# A minibinder against ribonuclease P protein component 2

The starting design is a helical minibinder of 91 residues that rests mainly on its second and third helices. Its target is ribonuclease P protein component 2 from Candidatus Bathyarchaeota, possibly just one domain of that protein.

Target sequence: MYAWFWGEKGVMVRVGRGKRRYLLFHLTTEGGRPEAWRVEKAVYEAYKKLFGVKGLSEAELAWISYEENSGFGILRCSHRAVARVRTALTLIDELDGRKARICTVRVSGTGKTLKKTLSQMKSS

Starting design: MSEEEEIEEAEKELDEEGIVFENVGEDENSFKIIAYYIYDKIVQEDKSENDIDYYYEFKEKAKKAAKASSEEKKEFVRKQLRKLVKIYKNQ

Folding the sequences together gives this model.
């Protein structure tokens, strides 16, 4: 993480970016699970609905992975946006005309930790 | 600590996470952000609440509250906070 840098060179007042956070989420549906691209689209649209286009840009959302068979996926966002992402995921209540719910399972500073969590859950 | 003090503490924790409780009564979007965030916290802390039928029940009640008075919105969220506090106490 970079802090504000008082520029000795007179070029930049602030240099740096926020830390990233990874969210492991699980989609539950009544019936079959939708294709990954539909889930991704719904997530971005839900976020934009609540927080606008500017909010969406600031969230720095990244679609990391999603397993259609299990409904588990991983998102990345700015650490400042974690609460907003969780809220947006909860907003989603329907996909392909079926009842749907997305729950945040775990939040981590690294994707490695979430991949371990996911692997452990699948082997149980 | 009294229930009211526990609720006030929970409200303060929301503010620190960027979910401003004082805005809950201002409009439908502000209410939804707060109510859905607290719902997510509840099911994160109590997995028995992680049920799709419970989610739809919550959503129907939240939809009604979103169009209700400012005071009704605040009461909805305070009920959620009482539930969350009770969950914390049982851990």
């Amino acid at each position: 993480m970079y802090a504000w840098f008082w520029g000795e060179k007179g070029v930049m007042v602030r240099v740096g970016r926020g830390k990233r956070r990874y969210l492991l989420f699980h989609l539950t549906t009544e019936g079959g699970r939708p294709e990954a691209w539909r889930v991704e689209k719904a997530v971005y649209e839900a976020y934009k609905k609540l927080f606008g286009v500017k909010g969406l840009s600031e969230a720095e959302l990244a679609w990391i992975s999603y397993e259609e068979n299990s409904g588990f996926g991983i998102l990345r966002c700015s650490h400042r946006a974690v609460a907003r992402v969780r809220t947006a995921l909860t907003l989603i209540d329907e996909l392909d005309g079926r009842k749907a719910r997305i729950c945040t399972v775990r939040v981590s500073g690294t994707g490695k930790t979430l991949k371990k969590t996911l692997s452990q859950m699948k082997s149980s | 600590m009294s229930e009211e003090e526990e609720i006030e503490e929970a409200e303060k924790e929301l503010d620190e996470e960027g979910i401003v409780f004082e805005n809950v009564g201002e409009d439908e979007n502000s209410f939804k952000i707060i109510a859905y965030y607290i719902y997510d916290k509840i099911v994160q802390e109590d997995k028995s609440e992680n049920d799709i039928d419970y989610y739809y029940e919550f959503k129907e009640k939240a939809k009604k509250a979103a169009k209700a008075s400012s005071e009704e919105k605040k009461e909805f969220v305070r009920k959620q906070l009482r539930k969350l506090v009770k969950i914390y106490k049982n851990q």

All structures and binding outcomes here are computer predictions, not measurements.

Binder helix 2 lies across the target's helices: I33 meets target L50 and F51, Y36 covers target T90 and L91, and D40 forms a salt bridge with target R86. Helix 3 faces the target's D93 loop and the stretch from K99 to R101, while binder I19 leans on target A83.

Mutations are always in the binder. Each variant is built on and compared with the template, the best design up to that point.

## Helix 3 and the loop before it

What does D51→W/I52→Y do, with two aromatics where the loop enters helix 3?

Result: The pair is predicted to impair binding severely, and no reliable pose emerges. In the template, D51 only grazes target R101, while I52 nestles against target K99, A100 and R101. The rings may be too bulky here, though neither can be blamed individually.

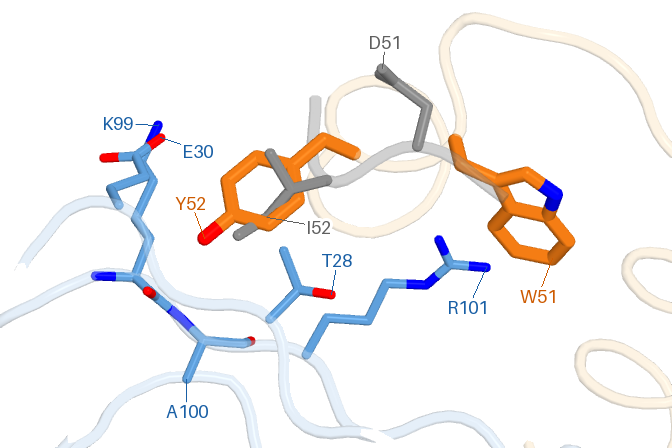
D51→W/I52→Y near target K99, A100 and R101, with old side chains gray, new ones orange and target residues blue. Each close-up shows one of several predicted models, with close polar atoms joined by dashes; a bond that most other predictions lack is treated as absent in the text.

How does Y55→H, a smaller ring in helix 3, fare?

Result: This mutation is predicted to impair binding. Y55 hydrogen-bonds to the backbone of target T90 and lies against target D93 and R101. The shorter histidine may not replace those contacts in this template, but the model cannot place the variant with certainty.

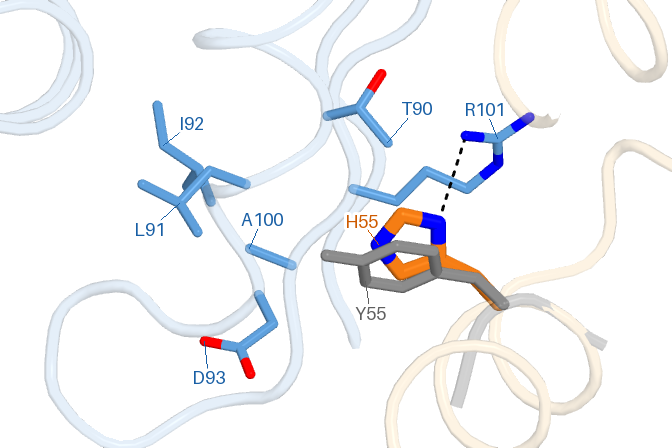
Y55→H beside target T90, D93 and R101.

And Y56→D, one residue along?

Result: Aspartate, too, is predicted to impair binding, leaving the pose uncertain. Y56 touches target D93 and K99 and hydrogen-bonds to the D93 backbone. A negative charge so near target D93 and E94 is plausibly repelled.

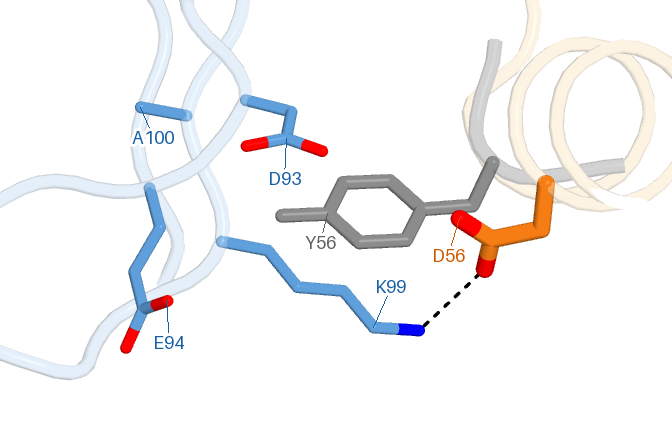
Y56→D with target D93, E94 and K99.

## Helix 2 and its neighbors

What happens with Y37→A/Y55→H, which also trims a helix 2 side chain?

Result: The combination is predicted to improve binding and becomes the template. Y37 rested on target A83, whereas A37 just brushes target T87. H55 keeps contact with target R101, and binder I19 now reaches target R84.

Since Y55→H alone fared worse, the alanine makes the difference in this pairing, perhaps by letting the binder settle closer. Alanine without the histidine remains untested.

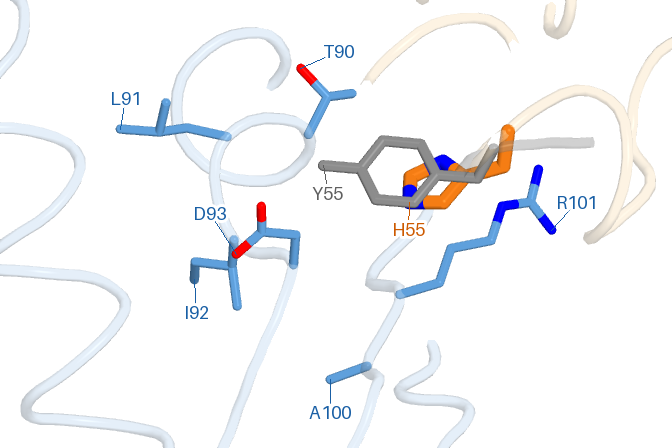
Y55→H, from the double mutation, near target T90, D93 and R101.

Does it matter if two acids trade lengths, as in E17→D/D40→E?

Result: The swap is predicted to impair binding sharply, with no dependable pose. E17, in helix 1, only skims target R80 and A83. D40 touches target R86 and T90 and pairs with the arginine's charge. Both charges are conserved, so geometry may be the problem, at either position or both.

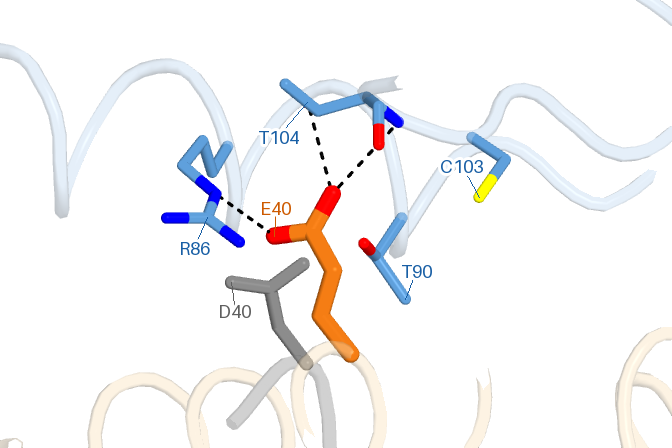
D40→E facing target R86 and T90.

## The end of helix 1

What about the nonpolar substitution E17→M?

Result: Methionine is predicted to impair binding greatly. It makes firmer contact with target A83 than glutamate did, and its backbone hydrogen-bonds to target R84. However, binder I19 loses both of those target residues, suggesting that the local gain displaces the neighboring loop.

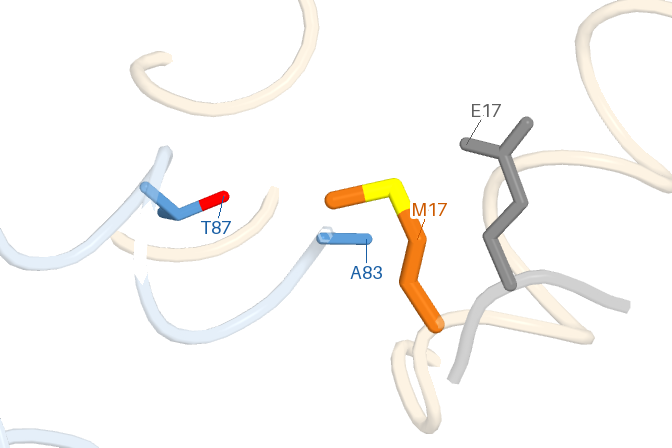
E17→M next to target A83 and T87.

How does E17→M/G18→A compare, with a methyl group added in that loop?

Result: This variant is also predicted to impair binding severely, and its placement is unresolved. In the template, the G18 backbone hydrogen-bonds to target R84. Alanine could restrict the turn, but E17→M already does badly alone, so the cost of G18→A is unclear.

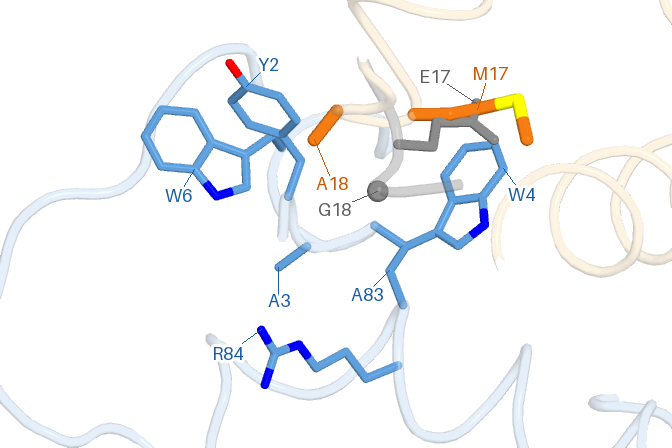
E17→M/G18→A with target A83, R84 and residues near the target's N-terminus.

## Along helices 3 and 1

Can merely moving a side-chain branch, I52→L, change anything?

Result: Leucine is predicted to improve binding and is carried forward. In the current template, I52 makes only glancing contact with target T28. L52 fits against target T28, K99, A100 and R101. Branching farther from the backbone probably helps it reach this patch, and leucine also suits helices well.

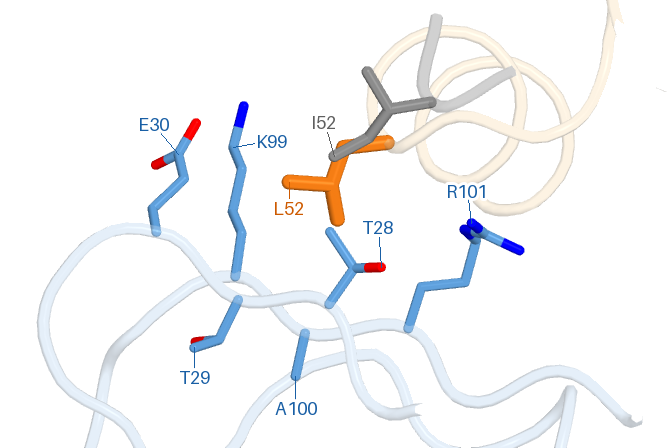
I52→L among target T28, K99, A100 and R101.

What follows from removing a helix 3 charge with K59→M?

Result: The change is predicted to improve binding, so M59 joins the template. K59 formed a salt bridge with target D93. Methionine gives that up but stays against D93 and adds target L91. Elsewhere, binder Y36 reaches target L50, L52 reaches target T29, and binder D53 pairs with target K99. Nonpolar contact and these adjustments appear to outweigh the lost bridge.

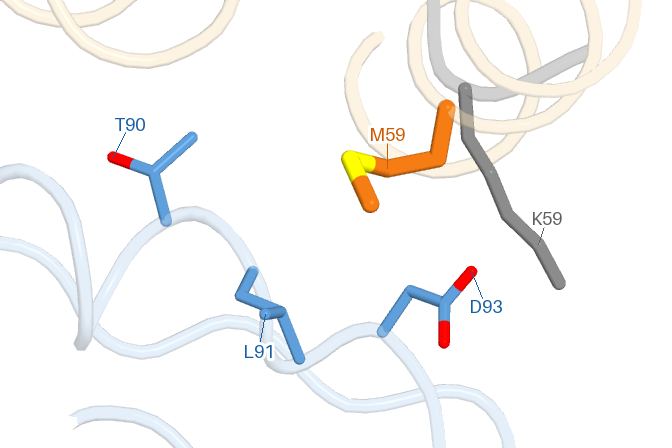
K59→M alongside target L91 and D93.

What if helix 3 takes a small, neutral residue, Y56→S?

Result: Predicted binding is essentially unchanged, and the template stays. Serine touches target K99 just as tyrosine did, although binder H55 loses contact with target T90. The ring seems dispensable here, consistent with charge being the trouble with aspartate earlier.

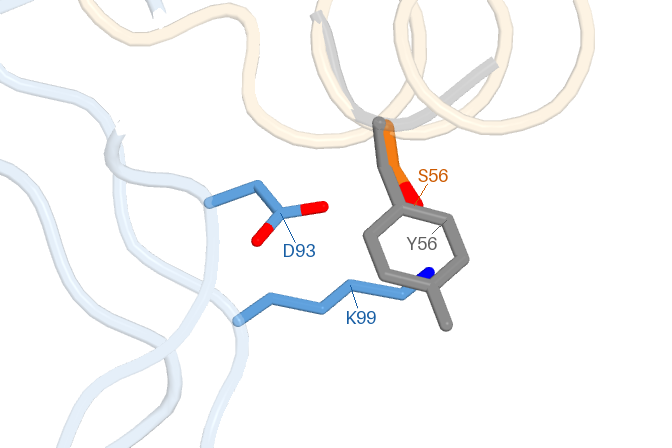
Y56→S near target D93 and K99.

And E9→K/Y56→S, which also reverses a charge in helix 1?

Result: Together these are predicted to improve binding, and both are kept. S56 again meets target K99 and H55 again leaves target T90, while binder A37 now sits against target T87. Serine alone was neutral, which points to E9→K. Yet neither E9 nor K9 consistently touches the target, so direct contacts do not explain the gain.

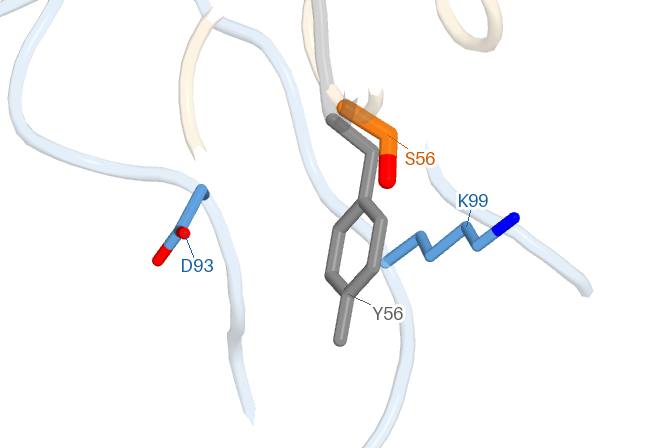
Y56→S, from the variant with E9→K, beside target D93 and K99.

## Around the target's A83 to T90 helix

What does a long, charged side chain do in the loop, with G18→K?

Result: Lysine is predicted to impair binding. The backbone hydrogen bond from G18 to target R84 disappears, and K18 finds no lasting partner. Binder I19 loses target A83 and R84, and A37 loses target T87. The turn may need glycine's flexibility, or the lysine may be repelled by R84.

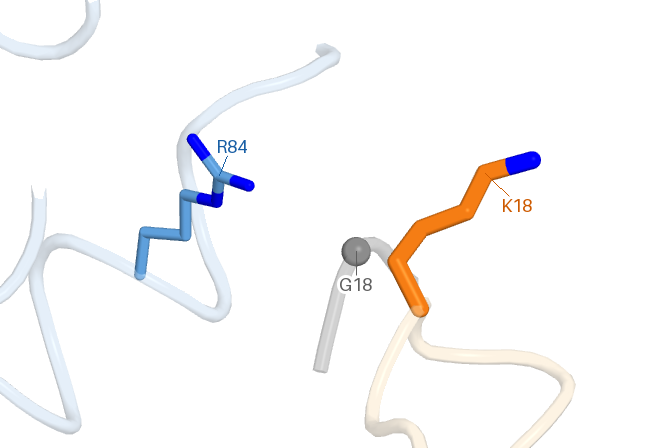
G18→K next to target R84.

How about A37→E/F58→R, placing charges in helices 2 and 3?

Result: These mutations are predicted to impair binding heavily. E37 trades alanine's contact with target T87 for a salt bridge to target R86. R58 loses phenylalanine's light touch on target T90. Helix 2 gains other contacts, but binder G18 and I19 come away from the target. The binder seems to shift, and either mutation could be responsible.

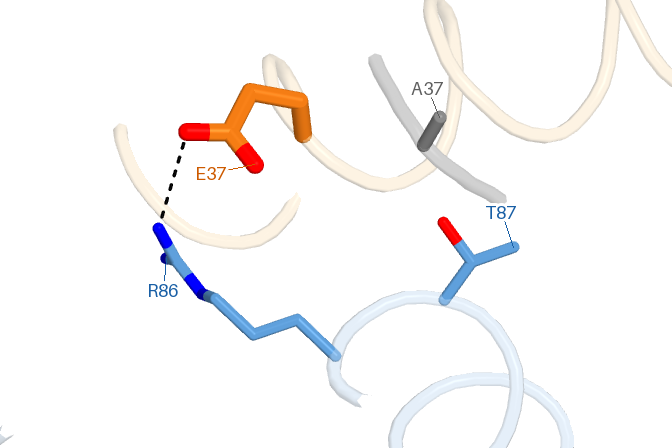
A37→E with target R86 and T87.

What comes of E17→S/F58→K, in helices 1 and 3?

Result: Again the pair is predicted to impair binding sharply. E17 lay against target A83 and F58 grazed target T90, but neither replacement holds a contact. Binder H55 gains a hydrogen bond to the backbone of target I92. Against that, I19 loses target R84, A37 loses target T87, and binder E60 approaches the like-charged target D93. The two mutations' effects cannot be separated.

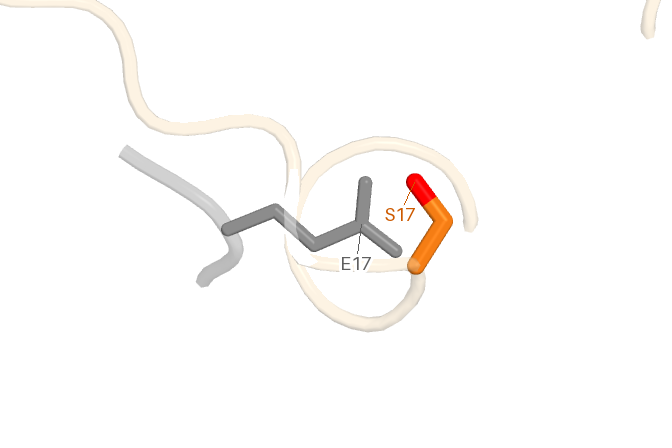
E17→S, with the old binder overlaid on the new pose and no target residue near enough to draw.

What if position 58 stays hydrophobic, with F58→I?

Result: Isoleucine is predicted to impair binding. The faint contact with target T90 goes, and binder M59 loses target L91, even though H55 gains contacts with target T90 and I92. F58 may matter mainly by supporting helix 3's position, which would also fit the two charged replacements.

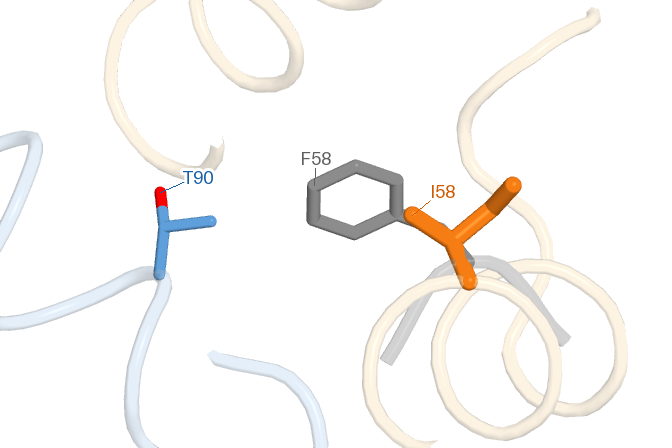
F58→I near target T90.

What is the effect of K41→F/D51→S, in helix 2 and the following loop?

Result: The variant is predicted to impair binding substantially. K41 had no regular partner, and F41 only brushes target R86. S51 skims target R101 as aspartate did. Binder Q44 gains a hydrogen bond to the backbone of target T104, but G18 and I19 lose their hold around target A83 and R84. That loss may explain the decline, though which mutation causes it is unknown.

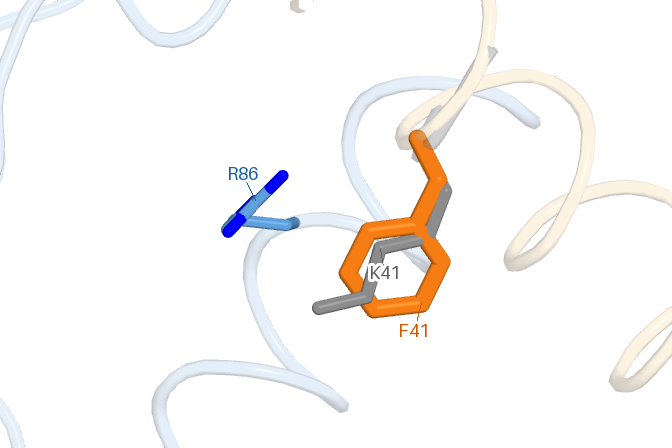
K41→F beside target R86.

## The whole interface

The best design carries E9→K/Y37→A/I52→L/Y55→H/Y56→S/K59→M. It is predicted to bind far better than the start, with a confidently modelled interface.

Final design: MSEEEEIEKAEKELDEEGIVFENVGEDENSFKIIAYAIYDKIVQEDKSENDLDYHSEFMEKAKKAAKASSEEKKEFVRKQLRKLVKIYKNQ

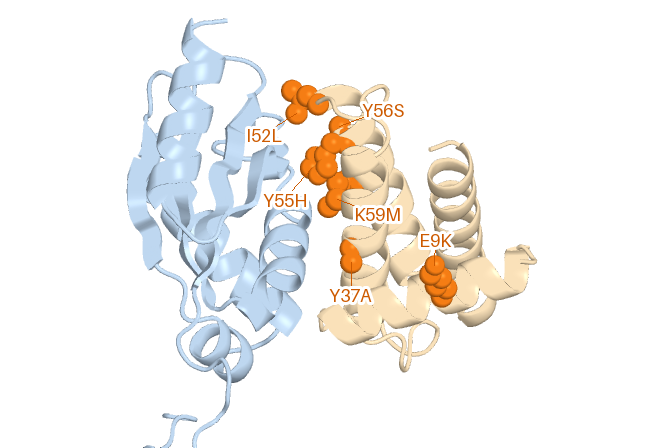
The final complex, with the target pale blue, the binder pale orange and the changed side chains as orange spheres.

Against the target's helices, the predictions favor a small residue at binder position 37 and an intact E17, G18 and I19 beside target A83 and R84. Every variant that weakens I19's contacts fares worse. The design also retains nonpolar I33 against target L50 and F51, aromatic Y36 and Y39 over target T90, and acidic D40 at target R86, although none of these is tested alone.

Along helix 3, the predictions favor leucine at 52 for the patch around target A100, methionine at 59 for target L91, and phenylalanine at 58. Histidine at 55 works in company with A37, and a neutral serine suffices at 56. Binder K63 supplies a salt bridge to target D93, and lysine is preferred at 9 for unclear reasons.

They disfavor an acid at 56, lysine at 18, paired aromatics at 51 and 52, and any new contact that comes at the cost of the G18 and I19 loop.